Editing a minibinder against a Streptomyces peptidoglycan binding-like protein

The starting design is a 74-residue minibinder that lays two helices and their neighboring loops against a Streptomyces protein containing a peptidoglycan binding-like domain. All structures and binding effects described here come from computation, not experiment.

The target, possibly one domain of the full protein: MNTYKRFRRTAMATVLAGGAVLGGFTATGAAHASEDTGVVDGSGNTHDDWGDEGTLKKGDEGSTVALWQTVLMADGAYWKDSEGTLQQFTEDDISGEYDSRTASATKYWQMGKGLDQTGKANPDCFSYADDNLGTVNKKGKIVYEGAVDDVTFKRKTVAGYDEQVYYVDYDDSYVPATY

The starting binder: SRERLKEKLRKKLEHFEKNMDDPVDAAGYAFHLSRYKFDPEEKEELREIMEEVLKELGYTEEQIKEVQEKVKEQ

Predicted complex (target, then binder):
Amino acid sequence: MNTYKRFRRTAMATVLAGGAVLGGFTATGAAHASEDTGVVDGSGNTHDDWGDEGTLKKGDEGSTVALWQTVLMADGAYWKDSEGTLQQFTEDDISGEYDSRTASATKYWQMGKGLDQTGKANPDCFSYADDNLGTVNKKGKIVYEGAVDDVTFKRKTVAGYDEQVYYVDYDDSYVPATY
Amino acid sequence: SRERLKEKLRKKLEHFEKNMDDPVDAAGYAFHLSRYKFDPEEKEELREIMEEVLKELGYTEEQIKEVQEKVKEQ
């Protein structure tokens, strides 16, 4: 089947996020797994990489929120605005802030997957989403094959981490996905 | 096959109808999620299947037109 694959990269110029301050992103409001690393990570087969991720919810912010918003866009999630109108979650909605749009879109995403419609990106959400991850190439690129669009993440070895760390294209550069 | 695709779309729409207040919104979302990975010829077949499913599920002609407009804009 022929599909139009869309590969987007937000251009960056002034953002220093790739410059190594993993602790510069606040893991606000997210419950850390008891032994977690503070990042989205994985190794080997990508289809189980996101099985132990924490929960994101309204009020959270940071690059892992942007990663989740990228999933929402790629999977074609709708969200309901204050007038009751359904809107498509788009690239412009990838803000790194888990706002009411993100919560609404997560609820519609969950509906589409047959999950409980909580509006929170919990471990079940991440575990269902990782089934859409392709393979990691030699440069660490990995395609998320969404329902309406394909998007690119990276999975790279980073000193101090036992597993490879996922990177999301956020604020004009690929940055580690931190809680 | 066409028959398998039609049955999958019917089941998805029925699920969304149980979980959404407005049947036009439910249909629009179900078909929005289905259409993006097809070439132009297959997209036309999907559109025809959508119309068949909506008629079989009791949507009015006005509702069907409204769904078609929502999907067209996306």
């Amino acid at each position: 089947m022929n599909t139009y694959k869309r590969f987007r990269r937000t251009a960056m110029a002034t953002v220093l996020a790739g410059g190594a301050v993993l602790g510069g992103f606040t893991a606000t409001g997210a419950a850390h797994a008891s032994e977690d690393t503070g990042v989205v990570d994985g190794s080997g087969n990508t289809h189980d990489d996101w099985g132990d991720e924490g929960t994101l919810k309204k009020g959270d912010e940071g690059s892992t929120v942007a990663l989740w918003q990228t999933v929402l866009m790629a999977d074609g999630a709708y969200w309901k605005d204050s007038e009751g109108t359904l809107q498509q979650f788009t690239e412009d909605d990838i803000s790194g802030e888990y706002d009411s749009r993100t919560a609404s879109a997560t609820k519609y995403w969950q509906m589409g997957k047959g999950l409980d419609q909580t509006g929170k990106a919990n471990p079940d959400c991440f575990s269902y989403a990782d089934d859409n991850l392709g393979t990691v190439n030699k440069k660490g690129k990995i395609v998320y094959e969404g329902a309406v669009d394909d998007v690119t993440f990276k999975r790279k070895t980073v000193a101090g981490y036992d597993e490879q760390v996922y990177y999301v294209d956020y604020d004009d550069s690929y940055v580690p996905a931190t809680y | 096959s066409r028959e398998r695709l039609k049955e999958k779309l019917r089941k998805k729409l029925e699920h969304f109808e149980k979980n959404m207040d407005d049947p036009v919104d439910a249909a629009g979302y179900a078909f929005h999620l289905s259409r993006y990975k097809f070439d132009p010829e297959e997209k036309e077949e999907l559109r025809e299947i959508m119309e068949e499913v909506l008629k079989e599920l009791g949507y009015t002609e006005e509702q069907i037109k409204e769904v078609q407009e929502k999907v067209k804009e996306q």

The binder's first helix rests against the target helix bearing Met111 and Gly112. Its second helix runs across the target's Gly76, Ala77 and Tyr78, and the loop that follows reaches the stretch from Gly146 to Asp150. Each mutant is built on the current lead, the best design so far, and compared with it. Edited residues always belong to the binder.

The first mutant is Tyr36Gly, which removes a loop side chain lying against the target's Val148. It is predicted to bind better and becomes the current lead. Gly36 only grazes the target's Ala147 and Val148, but the binder's His32 now reaches Gly76 and its Lys37 reaches Val148. Removing the ring may let these neighbors settle closer.

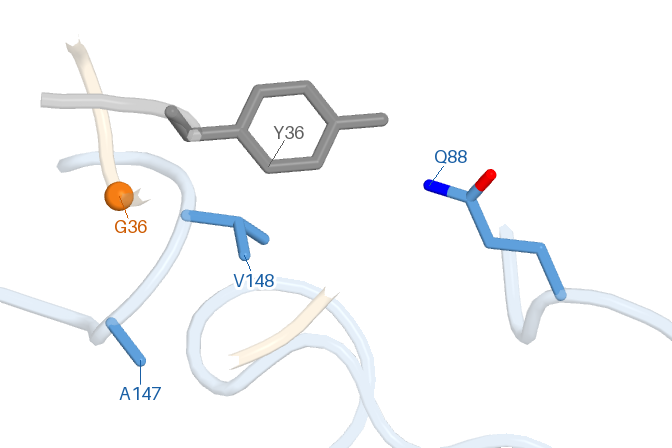
Tyr36Gly near the target's Gln88, Ala147 and Val148, with the old side chain in gray, the new one in orange and target residues in blue. Here and below, any dashes link polar atoms that lie close in one sampled model; the description keeps to bonds found in a majority of the models.

Next come Phe16Trp, Tyr29His and Leu33Ile together. Phe16 covers the target's Met111 and Gly112, and Leu33 sits against Gly76. Tyr29 contacts Ala77, Tyr78 and Tyr108 and hydrogen-bonds to the Tyr108 backbone. The combination is computed to be strongly unfavorable, with no reliable placement on the target. Reshaping so much of the contact surface probably spoils the fit, though no single edit can be blamed.

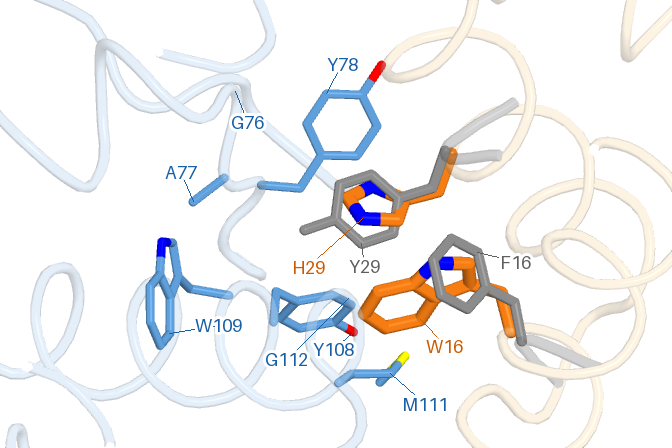
Tyr29His and Phe16Trp, overlaid on the lead's pose, near the target's Tyr78, Tyr108 and Met111.

Another mutant combines Lys12Ile, Asn19Tyr and Gly36Lys. Lys12 has no lasting target contact, Asn19 touches the target's Met111 and hydrogen-bonds to Gln117, and Gly36 skims Ala147 and Val148. This one is predicted to bind worse, and it docks differently. Tyr19 now contacts Trp109 and Gly112, hydrogen-bonds to Lys113, and makes a backbone hydrogen bond with Tyr78. Lys36 brushes Gln88, while Ile12 stays uninvolved. The new bonds apparently fail to make up for leaving the old arrangement.

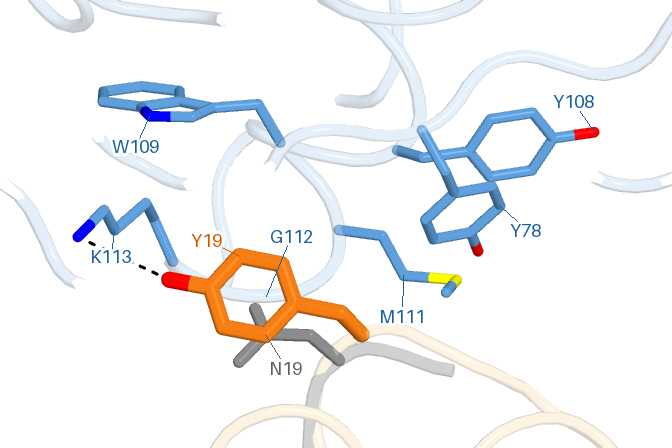
Asn19Tyr, with the old binder overlaid on the new pose, near the target's Tyr78, Trp109, Gly112 and Lys113.

Gly28Leu changes a second-helix residue that only just reaches the target's Tyr78. The mutant is predicted to bind much better and takes over as the current lead. Leu28 is no more engaged than the glycine was, but the binder's Asp25 gains a salt bridge to the target's Lys80. Leucine favors helices far more than glycine does, so a steadier second helix is a plausible explanation.

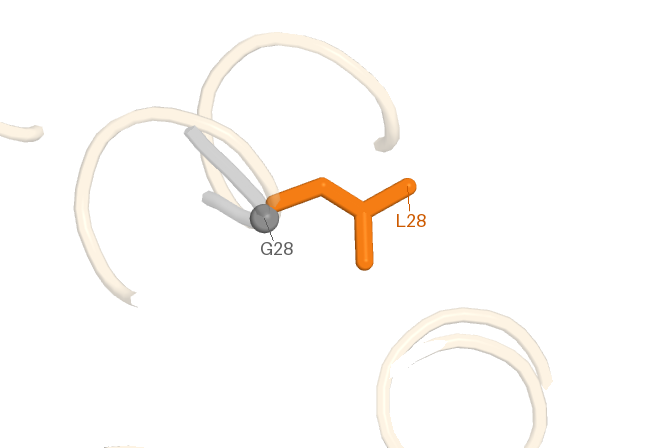
Gly28Leu, with no target residue close enough to be drawn.

Asp25Met, His32Trp and Lys37Ile replace three polar residues. Asp25 pairs with the target's Lys80 and touches Leu86. His32 contacts Gly76, Tyr78 and Val148 and hydrogen-bonds to the Gly76 backbone. Lys37 pairs with Asp150, hydrogen-bonds to the Gly146 backbone, and lies along Val148 and Asp149. Predicted binding is far worse, and no dependable pose emerges. Hydrophobic replacements cannot keep the salt bridges, which is one likely cost.

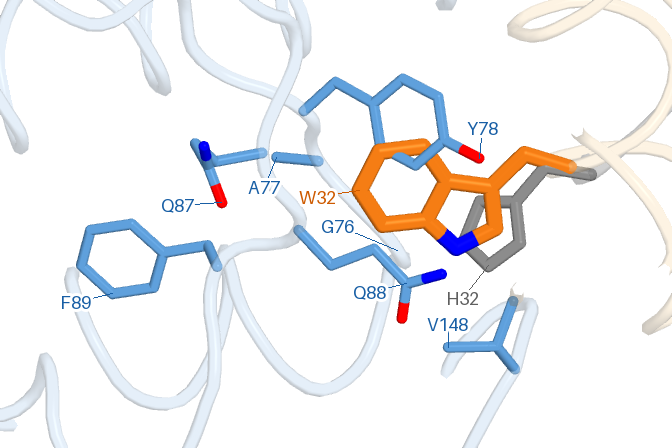
His32Trp, overlaid on the lead's pose, near the target's Gly76, Tyr78, Gln88 and Val148.

Asn19Tyr is then tried alone, replacing the amide that touches the target's Met111 and hydrogen-bonds to Gln117. The edit is computed to be roughly neutral, so the lead stands. Tyr19 rests against both residues without the hydrogen bond, suggesting an even trade of polar bonding for surface contact.

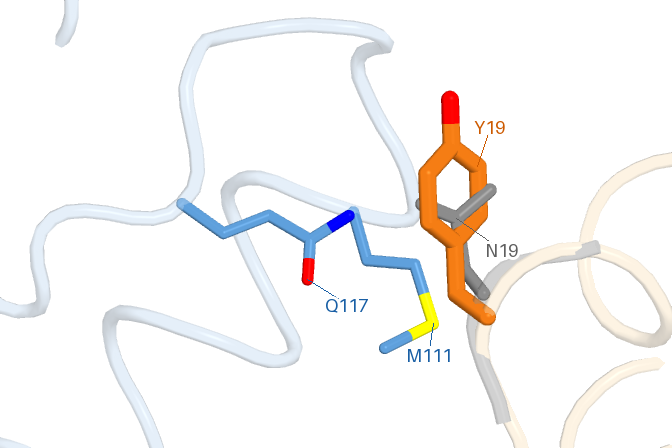
Asn19Tyr beside the target's Met111 and Gln117.

The following mutant joins Asn19Tyr with Lys8Glu and Gln74Asp. Asn19 has the same partners as before, Lys8 has no persistent ones, and Gln74, at the binder's tail, hydrogen-bonds to the target's Tyr78. The set is computed to be favorable, and all three edits pass into the current lead. Tyr19 again meets Met111 and Gln117, Glu8 makes no stable contact, and Asp74 only brushes Tyr78 and Gln88. The binder's His32 loses its hydrogen bond to Gly76. These contacts do not explain the gain. Since Asn19Tyr alone was neutral, the added negative charge may matter, but its effect is not isolated.

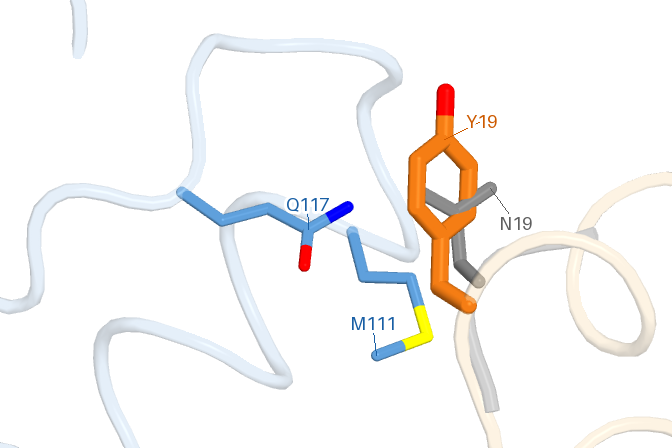
Asn19Tyr in the triple mutant, beside the target's Met111 and Gln117.

Phe16Ala, Leu33Arg and Lys37His alter the residues facing the target's Met111, Gly76 and Asp150, respectively. The result is predicted to bind much worse, and its position on the target is uncertain. Alanine gives up the ring's surface, arginine brings charge to a nonpolar contact, and histidine is shorter than lysine and mostly uncharged. Any of these could contribute.

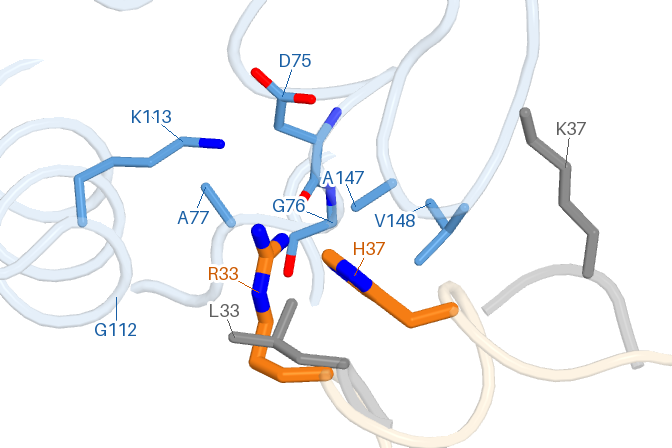
Lys37His and Leu33Arg, overlaid on the lead's pose, near the target's Asp75, Gly76 and Val148.

Asp25Gly, Leu28Phe and Lys37Trp change the partners of the target's Lys80 and Asp150, plus the leucine that skims Tyr78. Together they are computed to be highly unfavorable, leaving no trustworthy pose. The loss of both charged side chains may be responsible, and glycine could also loosen the helix.

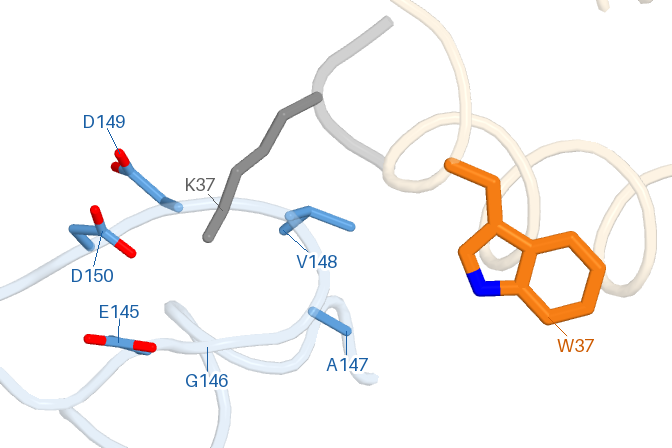
Lys37Trp, overlaid on the lead's pose, near the target's Gly146, Val148, Asp149 and Asp150.

Lys37Phe changes only the lysine that bonds to the target's Gly146 backbone and Asp150. This mutant is predicted to bind far worse, with no convincing docked structure. Phenylalanine offers neither a positive charge nor a hydrogen-bond donor, so it seems poorly matched to a stretch that carries Glu145, Asp149 and Asp150.

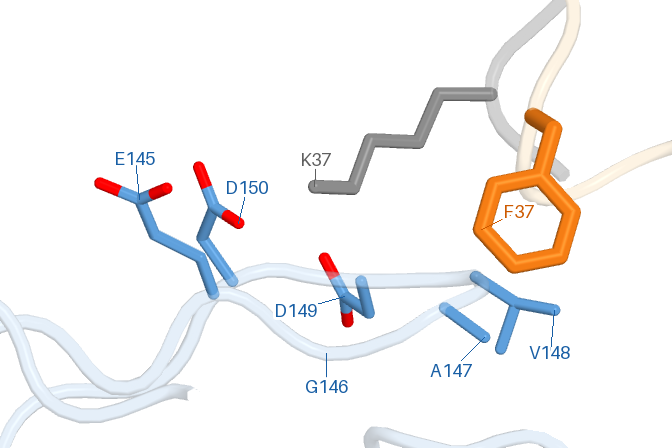
Lys37Phe, overlaid on the lead's pose, near the target's Glu145, Gly146, Asp149 and Asp150.

In the mutant carrying Tyr29Leu, Leu33Ile and Asp74Gly, the old residues span the target's Ala77, Tyr78 and Tyr108, sit against Gly76, and brush Gln88, respectively. The computed effect is very unfavorable, and the binder finds no settled position. Leucine cannot make a side-chain hydrogen bond to the Tyr108 backbone, although the other edits may share the blame.

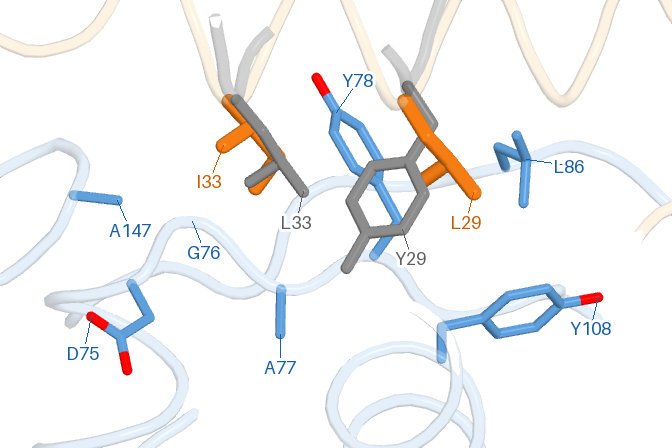
Tyr29Leu and Leu33Ile near the target's Gly76, Ala77, Tyr78 and Tyr108.

His32Tyr enlarges the ring that sits among the target's Gly76, Tyr78 and Val148. It is predicted to bind much worse. Tyr32 keeps only Tyr78, and the binder's Leu33 loses touch with Gly76. The longer side chain probably holds this end of the helix away from the surface.

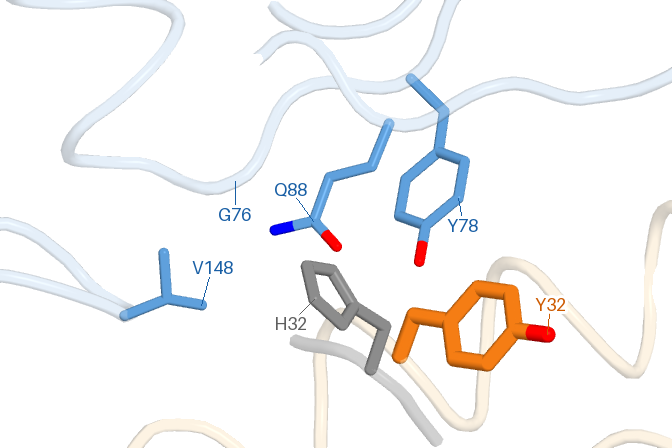
His32Tyr near the target's Gly76, Tyr78, Gln88 and Val148.

Phe16Tyr adds a hydroxyl to the ring covering the target's Met111 and Gly112. The edit is computed to be unfavorable. Tyr16 retains those contacts, but the binder's Tyr19 no longer reaches Gln117. The hydroxyl may be awkward in this nonpolar spot and nudge the first helix.

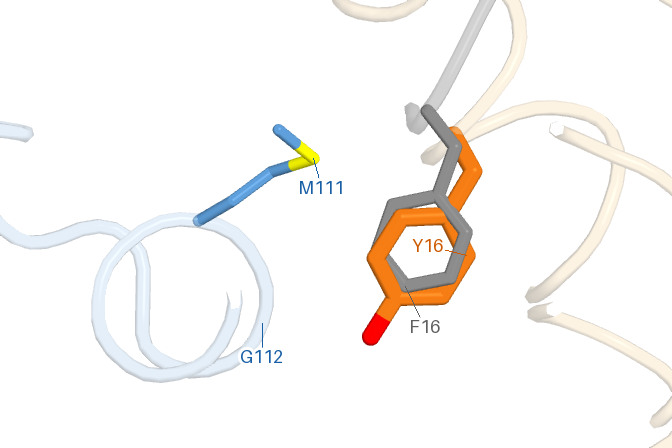
Phe16Tyr beside the target's Met111 and Gly112.

Phe16Val, Leu33Gln and Gly36Trp act on the residues next to the target's Met111, Gly76 and Val148, respectively. This mutant is predicted to bind far worse and cannot be placed with confidence. A smaller side chain at 16, a polar one at 33 and a bulky one at 36 are all plausible causes.

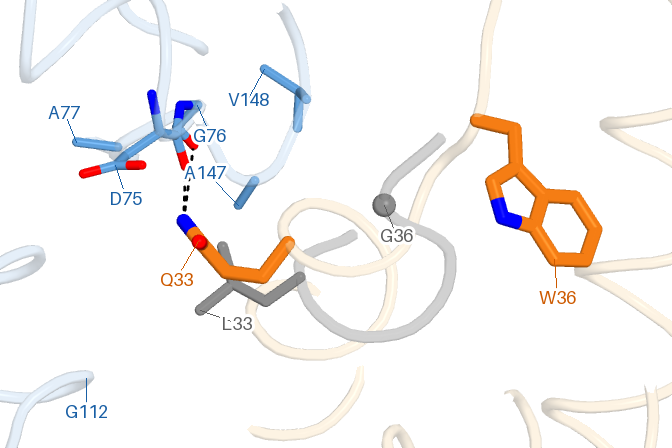
Leu33Gln and Gly36Trp near the target's Gly76, Ala147 and Val148.

Gly36His puts a ring where glycine lightly meets the target's Ala147 and Val148. The change is computed to be strongly unfavorable. His36 contacts Val148, while the binder's Lys37 loses Val148 and Asp149. As with the original tyrosine, a ring here appears to make its contact at the lysine's expense.

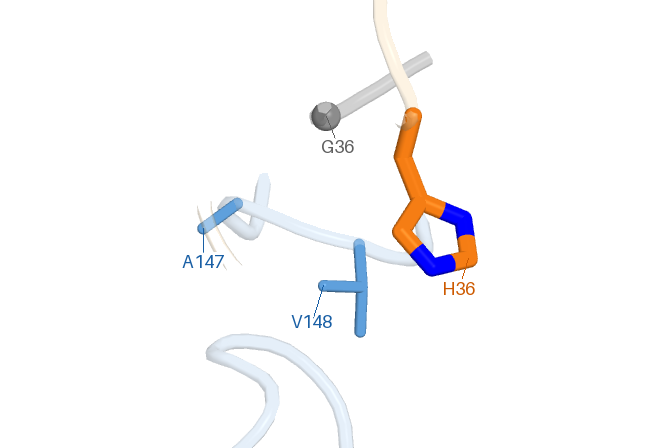
Gly36His, with the old binder overlaid on the new pose, beside the target's Ala147 and Val148.

Met20Lys replaces a loop residue nestled among the target's Leu86, Tyr108 and Met111. The mutant is predicted to bind much worse, and no credible pose is found. Lysine is similarly long and flexible, so the likely problem is placing a charge in a hydrophobic patch.

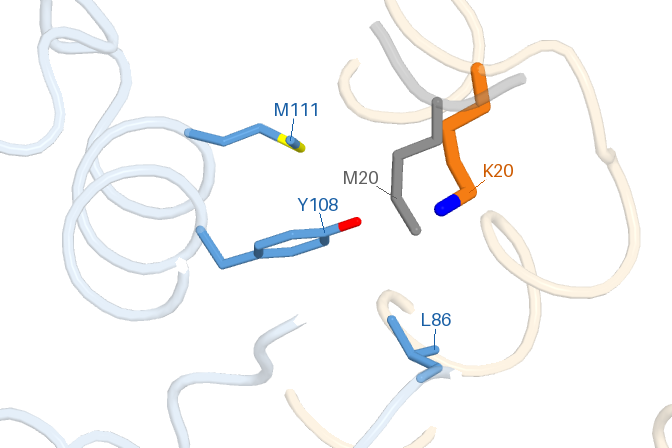
Met20Lys, overlaid on the lead's pose, near the target's Leu86, Tyr108 and Met111.

Phe16Leu, Tyr29Trp and Asp74Asn swap the residues at the target's Met111, Tyr108 and Gln88, respectively, for chemical relatives. The combination is computed to be very unfavorable, with the docking left unresolved. The aromatic sites may need a particular shape, though these edits cannot be separated.

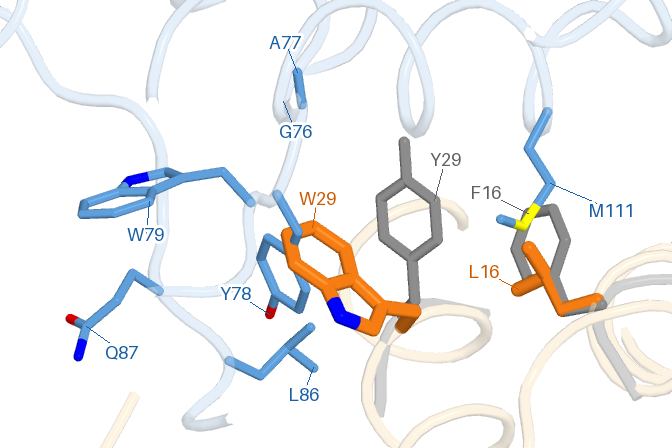
Tyr29Trp and Phe16Leu, overlaid on the lead's pose, near the target's Ala77, Tyr78, Leu86 and Met111.

The best design overall carries Lys8Glu, Asn19Tyr, Gly28Leu, Tyr36Gly and Gln74Asp. It has a confidently modelled interface and is predicted to bind far better than the start.

Its sequence: SRERLKEELRKKLEHFEKYMDDPVDAALYAFHLSRGKFDPEEKEELREIMEEVLKELGYTEEQIKEVQEKVKED

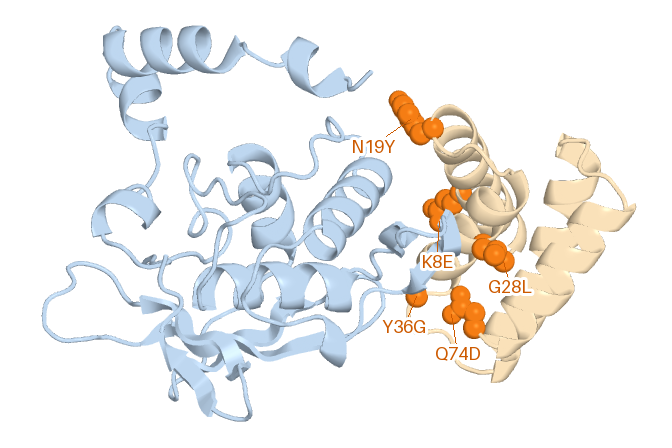
The final complex, with the target in pale blue, the binder in pale orange and side chains that differ from the start as orange spheres.

The predictions favor a binder that covers the target's Met111 patch with nonpolar side chains, Phe16 and Met20, and avoids a hydroxyl at 16 or a positive charge at 20. Nearby, the binder's His15 keeps its hydrogen bond to the Met111 backbone, and position 19 accepts asparagine or tyrosine. Along the second helix, they favor helix-forming leucine over glycine at 28 and compact histidine over tyrosine at 32. The binder's Asp25, Tyr29 and Leu33 also look worth keeping, for the target's Lys80, Tyr108 and Gly76 respectively, although they were only changed alongside other residues. At the target's acidic stretch around Asp150, the predictions favor positively charged Lys37 with a glycine just before it, and disfavor a ring at either position.